Binder edits against a bacterial MazG domain

The site on this target, the putative catalytic core domain of the bacterial NTP pyrophosphohydrolase MazG, mixes nonpolar helix surfaces with charged side chains and loop backbone. A binder must cover the greasy parts without stranding polar groups away from water. All structures here, and all verdicts on binding, come from computation rather than measurement.

Target sequence: MRTMPAVNQVASDQSQILPFQERVQPWMMACFGQAIADDRIERNHRFLEEALELVQACGCTREECLQLVDYVFGRAVGEPPQEAGGVMVTLAALCLANGLDMHDAGEIELSRVWGKIEQIRAKQAAKPRGSVLPVAPSYSAVEEDRDKP

Starting design, a 78-residue minibinder: NSGYTVEEQLRMIAEKVFGESKYAGEVTPEDIDELTELSLRMLKKYGMTVEQMKAVLENLAENNPIAEVISIFRKMLQ

Predicted structure:
């Protein structure tokens, strides 16, 4: 009587690092707590801001961005799951075109922002509730980047 | 700290953070025991360091009693 080998269960010991998305959760708790992390409007604003910063760094112009805004918002609204997938695919393609490793960049950034929790908390606390912008409006319109002329 | 296990470090952090919070009157030994165990599970699940868990607990304790933080961690661990 031959016994069949048991189905291999050792893959559970290979419990890999959680997906990147799940590993962002404790950082969100460290910076914001659940209420702010769950604010879908705030999540829209922060994601779009970062996406714009990325394409700017890759050579996209303001005029190109404005034309795309008009194009997108002149069309029917898509479905979030499909659009999230599209964001992932096109981010990967953008990274390939620029010689970037998308996942490596994400891991480096997550590690970096763990070291900036106090700065991030202070920035959030100073922001007007519901603002699209990541910072409080500044009455000192002089450019702050000159804090050391 | 070289003299303490991870569990002992997490217990000490939980006791300090919630003992110094504005909700200190709501802390029980049972809550500390449970939060310590949940914190260990969070470290394992998310691949976190003790210092990262400390940052989470410090932030959440500002506006949440320990029982609410326990509830948050239970939900994240599901």
């Amino acid at each position: 009587m031959r016994t069949m080998p048991a189905v291999n269960q050792v893959a559970s010991d290979q419990s890999q690092i959680l997906p990147f998305q799940e590993r962002v959760q404790p950082w969100m708790m460290a910076c914001f707590g659940q209420a702010i992390a769950d604010d879908r409007i705030e999540r829209n604003h922060r994601f779009l801001e970062e996406a714009l910063e990325l394409v700017q760094a890759c050579g996209c112009t303001r005029e190109e961005c404005l034309q795309l805004v008009d194009y997108v918002f002149g069309r029917a609204v898509g479905e979030p799951p499909q659009e999230a997938g599209g964001v992932m695919v096109t981010l990967a393609a953008l990274c390939l075109a620029n010689g970037l490793d998308m996942h490596d960049a994400g891991e480096i950034e997550l590690s970096r922002v763990w070291g900036k929790i106090e700065q991030i908390r202070a920035k959030q606390a100073a922001k007007p509730r519901g603002s699209v912008l990541p910072v409080a409006p500044s009455y000192s319109a002089v450019e702050e980047d000159r804090d050391k002329p | 700290n070289s003299g303490y296990t991870v569990e002992e470090q997490l217990r000490m952090i939980a006791e300090k953070v919630f003992g110094e919070s504005k909700y200190a009157g709501e802390v029980t030994p049972e809550d500390i025991d449970e939060l310590t165990e949940l914190s260990l599970r969070m470290l394992k699940k998310y691949g976190m360091t003790v210092e990262q868990m400390k940052a989470v607990l410090e932030n959440l304790a500002e506006n949440n009693p320990i029982a609410e933080v326990i509830s948050i961690f239970r939900k994240m661990l599901q």

Each variant is compared with the parent sequence, the best design up to that point. Residues belong to the binder unless marked as the target's.

Variant 1. M48Y/V56A changes a loop methionine lying against target P26 and a helix 3 valine covering target M29 and A30. The variant is predicted to perform far worse than the parent sequence. No reliable pose emerges; alanine may leave a gap, or tyrosine may crowd the proline.

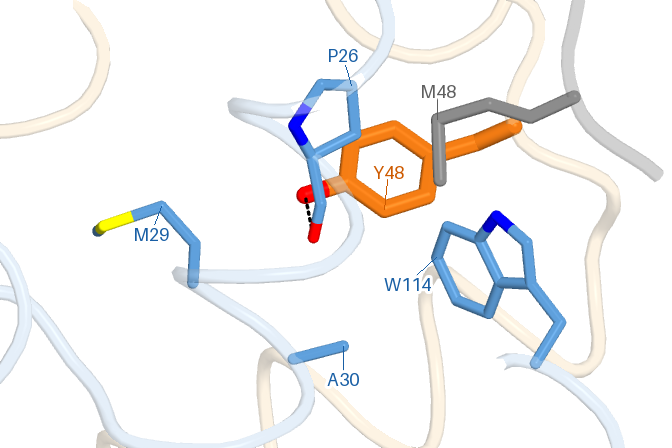
M48Y near target P26, M29, A30 and W114, with old side chains gray, new ones orange and target residues blue. These views use one predicted model apiece and draw its polar contacts as dashes; a bond that most other predictions lack is treated as absent in the text.

Variant 2. N59D/L60F alters helix 3, where N59 hydrogen-bonds to the target M29 backbone and touches target A30 and R121, while L60 meets target M29. This binder badly underperforms the parent sequence in modelled binding. Its placement is uncertain, but aspartate lacks asparagine's hydrogen-bond donor, and phenylalanine may be too bulky.

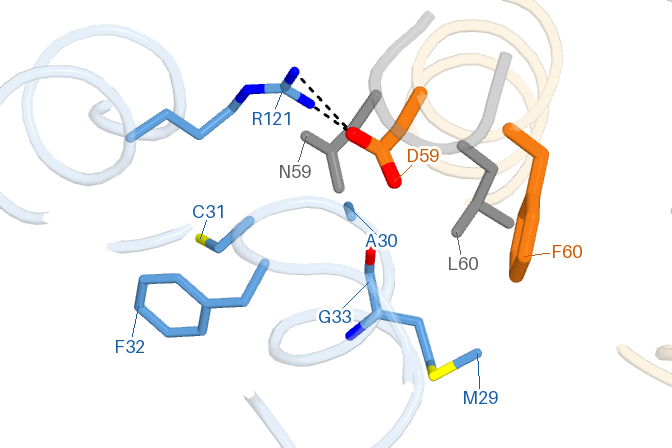
N59D/L60F beside target M29, A30, F32 and R121.

Variant 3. Y46M/N59L/L60K changes the same pair plus a helix 2 tyrosine that spans target L18, E22 and P26 and hydrogen-bonds to target Q25. Introducing these edits is expected to lower binding sharply. The pose is unresolved. Losing a ring, losing an amide and placing charge beside methionine are all plausible costs.

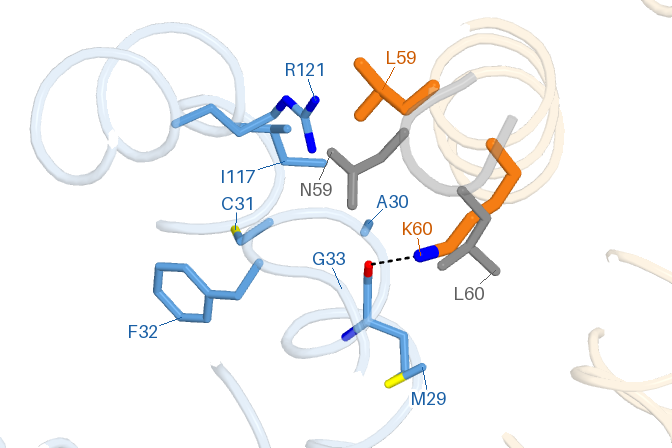
N59L/L60K beside target M29, A30 and R121.

Variant 4. M48I/Q52F replaces the methionine on target P26 and a helix 3 glutamine resting on target W114. Following these edits, predicted binding is much weaker. There is no dependable pose, though both replacements are less pliable and may fit poorly.

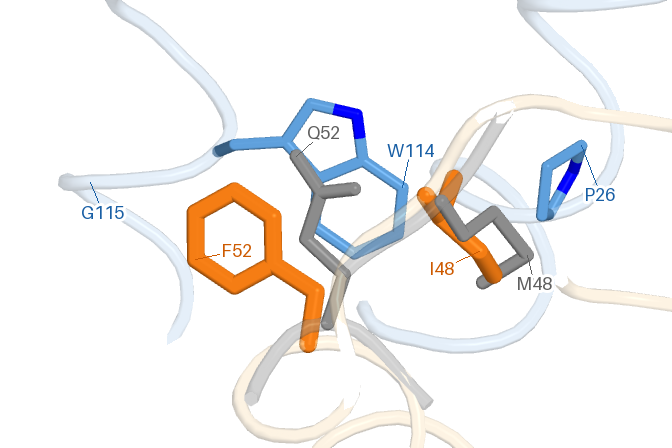
M48I/Q52F near target P26 and W114, overlaid on the parent's pose.

Variant 5. A55V/L60V edits A55, whose backbone hydrogen-bonds to target R121, and L60, next to target M29. The variant performs worse than the parent sequence in the prediction, and its position is unclear. Valine is less helix-friendly than either original and may fall short of the methionine.

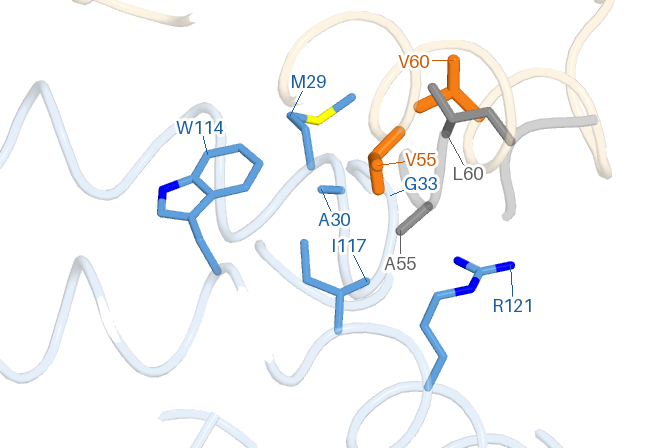
A55V/L60V among target M29, I117 and R121.

Variant 6. K54Y/V56M changes a helix 3 lysine with no lasting target contact and the valine over target M29 and A30. This binder is computed to fall far below the parent sequence, without a settled pose. Since smaller and longer replacements have both fared badly, position 56 may need a close fit, though neither came alone.

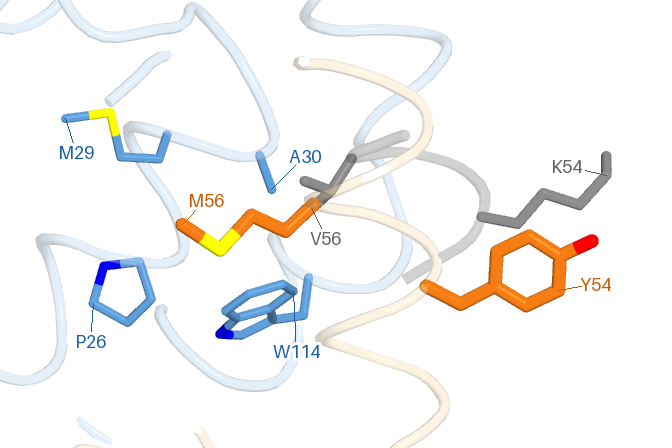
K54Y/V56M near target P26, M29, A30 and W114.

Variant 7. K45F/Y46Q/K75W replaces helix 2's K45, which touches target L18, its broadly contacting neighbor Y46, and K75, which has no regular partner from helix 4. Introducing them lowers predicted binding. No trustworthy pose results; losing the tyrosine's flat surface is one possible cause.

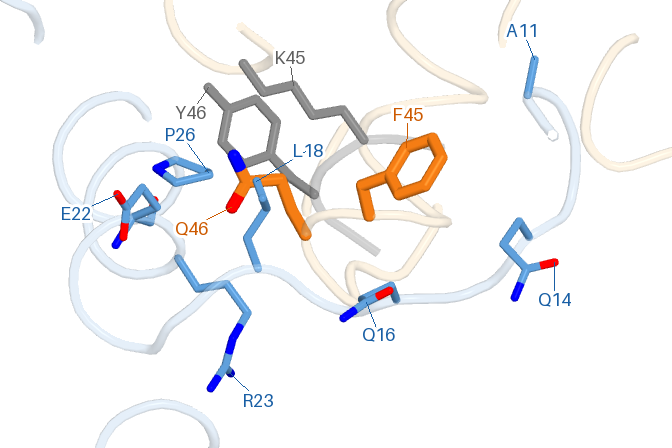
K45F/Y46Q near target L18, E22, R23 and P26.

Variant 8. M48V/Q52Y again changes the residues facing target P26 and W114. Following this pair, expected binding is far weaker and the placement undefined. As in variant 4, a branched residue at 48 accompanies an aromatic at 52, so their effects cannot be separated.

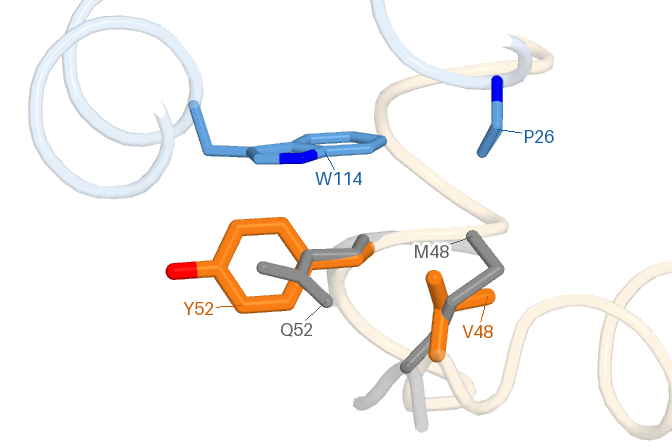
M48V/Q52Y beside target P26 and W114.

Variant 9. K44E/K45M replaces adjacent helix 2 lysines, the first without a stable contact and the second against target L18. The variant is predicted to perform better and becomes the parent sequence. M45 keeps that contact and adds a backbone-to-backbone hydrogen bond with target L18, while E44 grazes target I17. Y46 gains target R23 but loses its bond to target Q25, and A55 loses its bond to target R121. An uncharged chain may settle closer to the leucine, although either edit could be responsible.

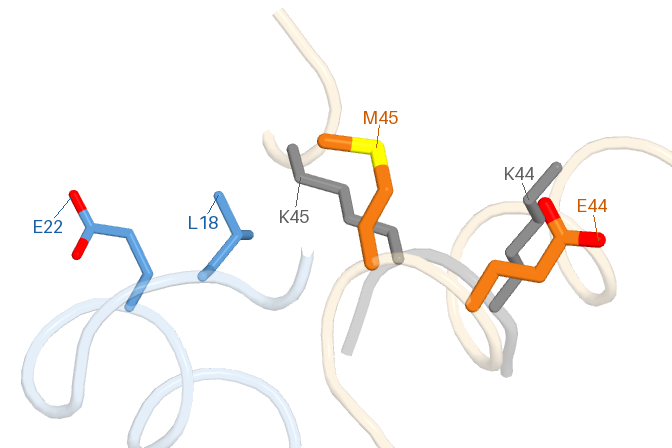
K44E/K45M near target L18 and E22.

Variant 10. Q52L/L60M changes the helix 3 contacts with target W114 and M29. This binder greatly underperforms the parent sequence in computed binding. With no credible pose the cause stays open, but nonpolar character alone evidently does not suffice at both positions.

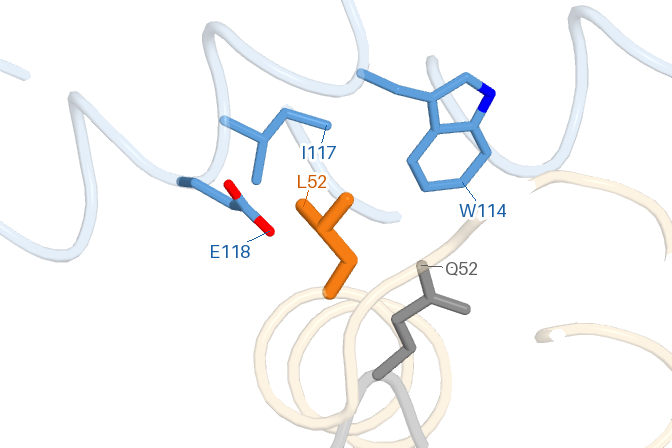
Q52L near target W114, I117 and E118.

Variant 11. Q52W/A55M/N59E replaces Q52 on target W114, A55, which now brushes target A30 and I117, and N59, bonded to the target M29 backbone. Introducing them is expected to lower binding greatly. Yet W52 touches target W114, and M55 meets target W114 and I117, its backbone bonding to target R121. E59 contacts target A30 and F32 and forms a salt bridge with target R121. These gains perhaps cannot repay the lost bond to target M29 and Y46's lost contact with target R23.

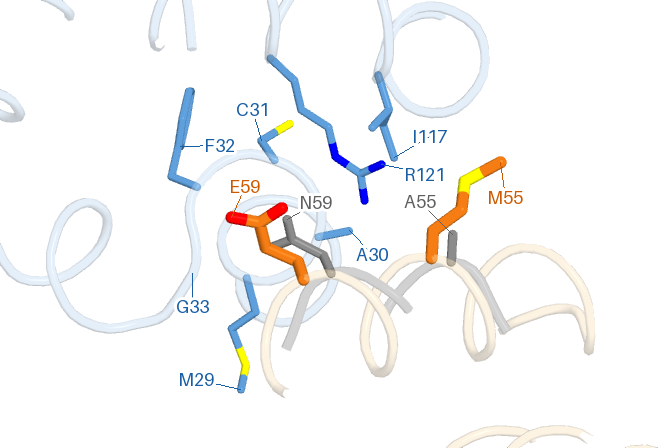
A55M/N59E among target M29, A30, F32, I117 and R121.

Variant 12. M45S/V56Y/L60V changes M45 on target L18, V56, now against target P26, A30 and W114, and L60 on target M29. Following these edits, modelled binding is much weaker, with no clear pose. Two nonpolar contacts shrink, and tyrosine probably overfills the valine's space.

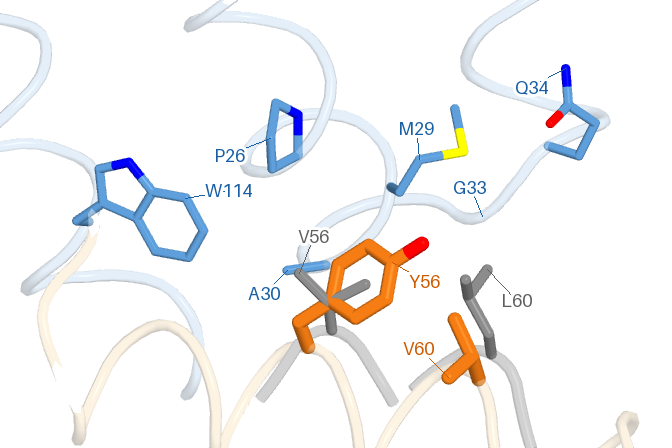
V56Y/L60V near target P26, M29, A30 and W114.

Variant 13. E15M/A55Y changes a helix 1 glutamate without lasting target contact and the alanine skimming target A30 and I117. The variant performs better in the prediction and is carried forward. Y55 lies against target I117, while M15 finds no partner. The binder shifts: V56 and F73 meet target M29, N59 bonds to the target F32 backbone, and M76 leaves target P26. The ring plausibly covers surface that alanine hardly reaches, though E15M may contribute.

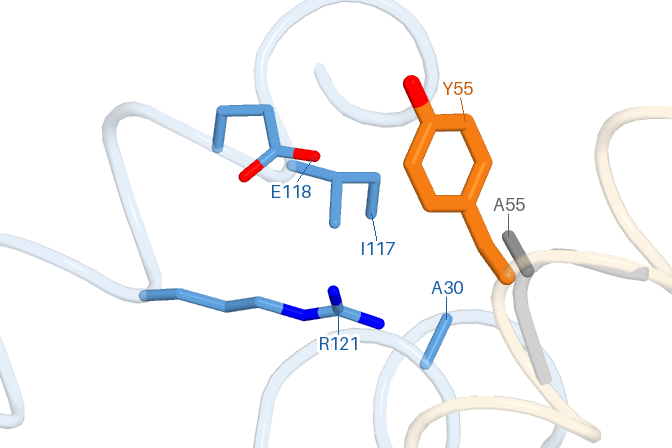
A55Y near target A30, I117, E118 and R121.

Variant 14. M48V/Q52E/L60F replaces M48, now between target P26 and W114, Q52 on target W114, and L60 on target M29. This binder falls far short of the parent sequence in predicted binding and cannot be placed reliably. M48V and L60F both appeared in earlier losses, and a charge against tryptophan may add to the cost.

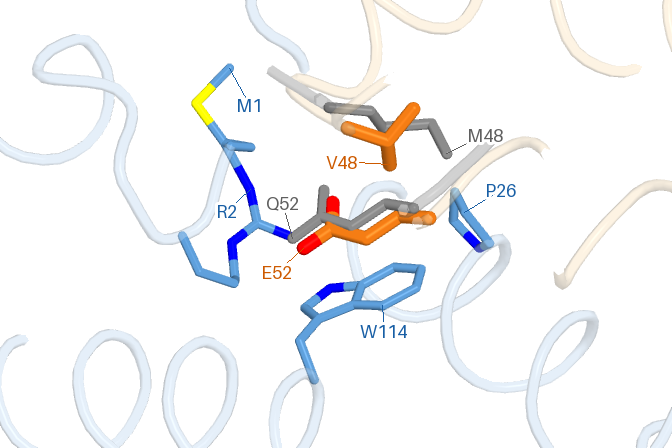
M48V/Q52E near target P26 and W114.

Variant 15. I32V/E62K/N63E edits one helix 2 and two helix 3 residues, none in sustained contact with the target. Introducing them raises predicted binding, and all three enter the parent sequence. V56 regains target W114 while F73 loses target M29. V32 and E63 make no regular contact, and K62 sits near the like-charged target R121, so the contacts do not explain the gain.

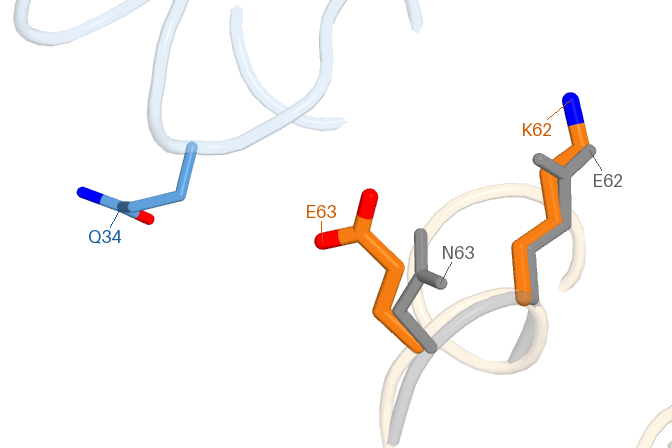
E62K/N63E with target Q34, the parent overlaid on the new pose.

Variant 16. Q52H/Y55L replaces Q52 on target W114 and Y55, which covers target I117 and now bonds through its backbone to target R121. Following these edits, computed binding is about as strong as before, and the parent sequence stays. H52 keeps the tryptophan contact; L55 keeps the backbone bond but loses target I117. That contact may be dispensable, or histidine may compensate.

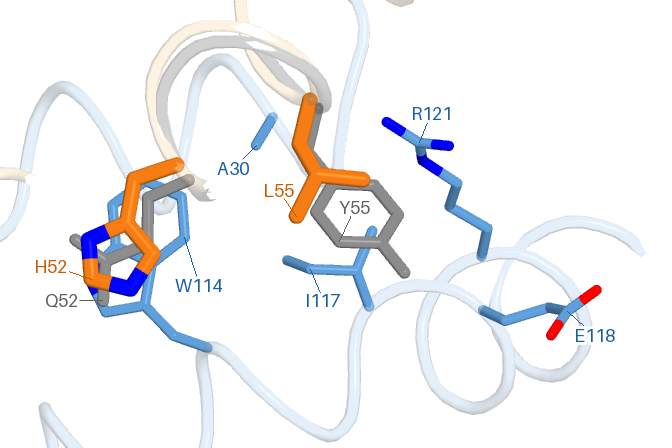
Q52H/Y55L near target W114, I117 and R121.

Variant 17. V6Y/Y46I changes a helix 1 valine with no steady partner and the tyrosine spanning target L18, E22, R23 and P26. The variant is predicted to perform far worse. I46 loses target E22, and Y6 grazes target M1. As the binder shifts, V56 leaves target M29 and W114, and N59 trades its bond to the target F32 backbone for one to target A30. The ring at 46 may help set the whole interface's alignment.

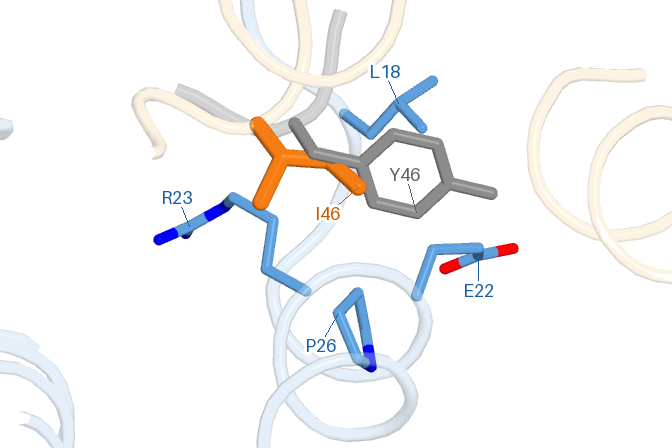
Y46I beside target L18, E22, R23 and P26.

Variant 18. E44S/N59V replaces E44, which brushes target I17, and N59, bonded to the backbone of target M29 and F32. This binder underperforms the parent sequence by a wide computed margin. S44 skims target Q16 and I17, V59 retains only target A30, and V56 loses target M29 and W114. The missing amide is the likelier cause, since valine's side chain cannot hydrogen-bond.

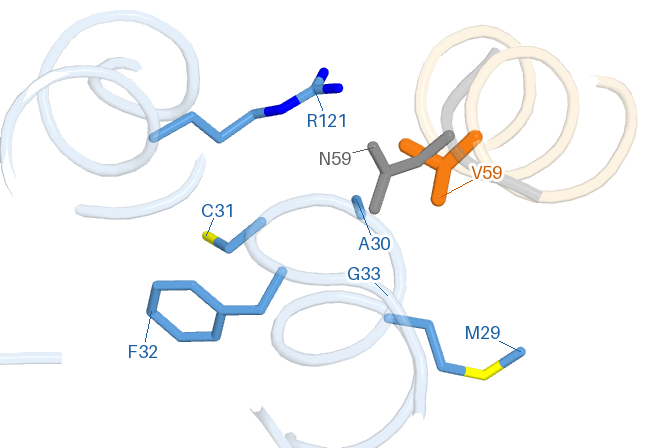
N59V near target M29, A30, F32 and R121.

Variant 19. Q52M/I72R replaces the glutamine on target W114 and a helix 4 isoleucine just reaching target M29. Introducing them is expected to raise binding, and both are kept. In a shifted pose, M52 rests on target W114, while R72 lies along target M29 and hydrogen-bonds to target Q34. Flexible methionine may suit the indole ring, and arginine offers both a nonpolar stem and a polar tip; their shares are unknown.

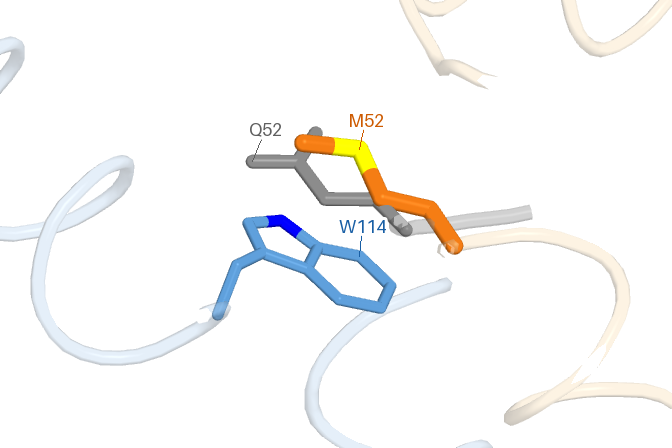
Q52M beside target W114.

Variant 19 is the best design overall, with a confidently modelled interface and far better predicted binding than the start. It carries E15M/I32V/K44E/K45M/Q52M/A55Y/E62K/N63E/I72R.

Final sequence: NSGYTVEEQLRMIAMKVFGESKYAGEVTPEDVDELTELSLRMLEMYGMTVEMMKYVLENLAKENPIAEVISRFRKMLQ

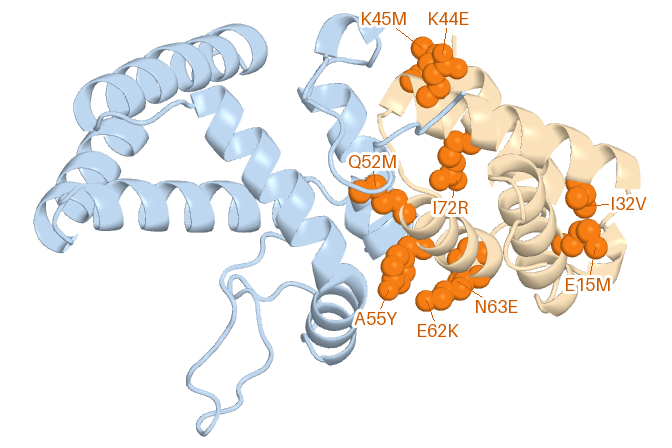
The final complex, with the target pale blue, the binder pale orange and side chains changed from the start as orange spheres.

The predictions favor close nonpolar coverage of target P26, M29, A30 and W114, bordered by hydrogen bonds. Because edits always came in groups, each preference is an inference. The core consists of tyrosine at 46 across target L18 to P26, flexible methionine at 48, compact valine at 56, leucine at 60 on target M29, and asparagine at 59 bonding to target backbone. Every variant altering one of these scores a predicted loss. F73 and M76 complete the cover over target M29.

Around that core, the predictions favor methionine at 45 against target L18, methionine at 52 against target W114, tyrosine at 55 over target I117, and arginine at 72 reaching target Q34. Histidine at 52 is tolerated together with leucine at 55, and E58 forms a salt bridge with target R121 in the final model. They disfavor resizing 56 or 60, putting large aromatics at 52, removing the ring at 46, and giving up the amide at 59, even for a salt bridge.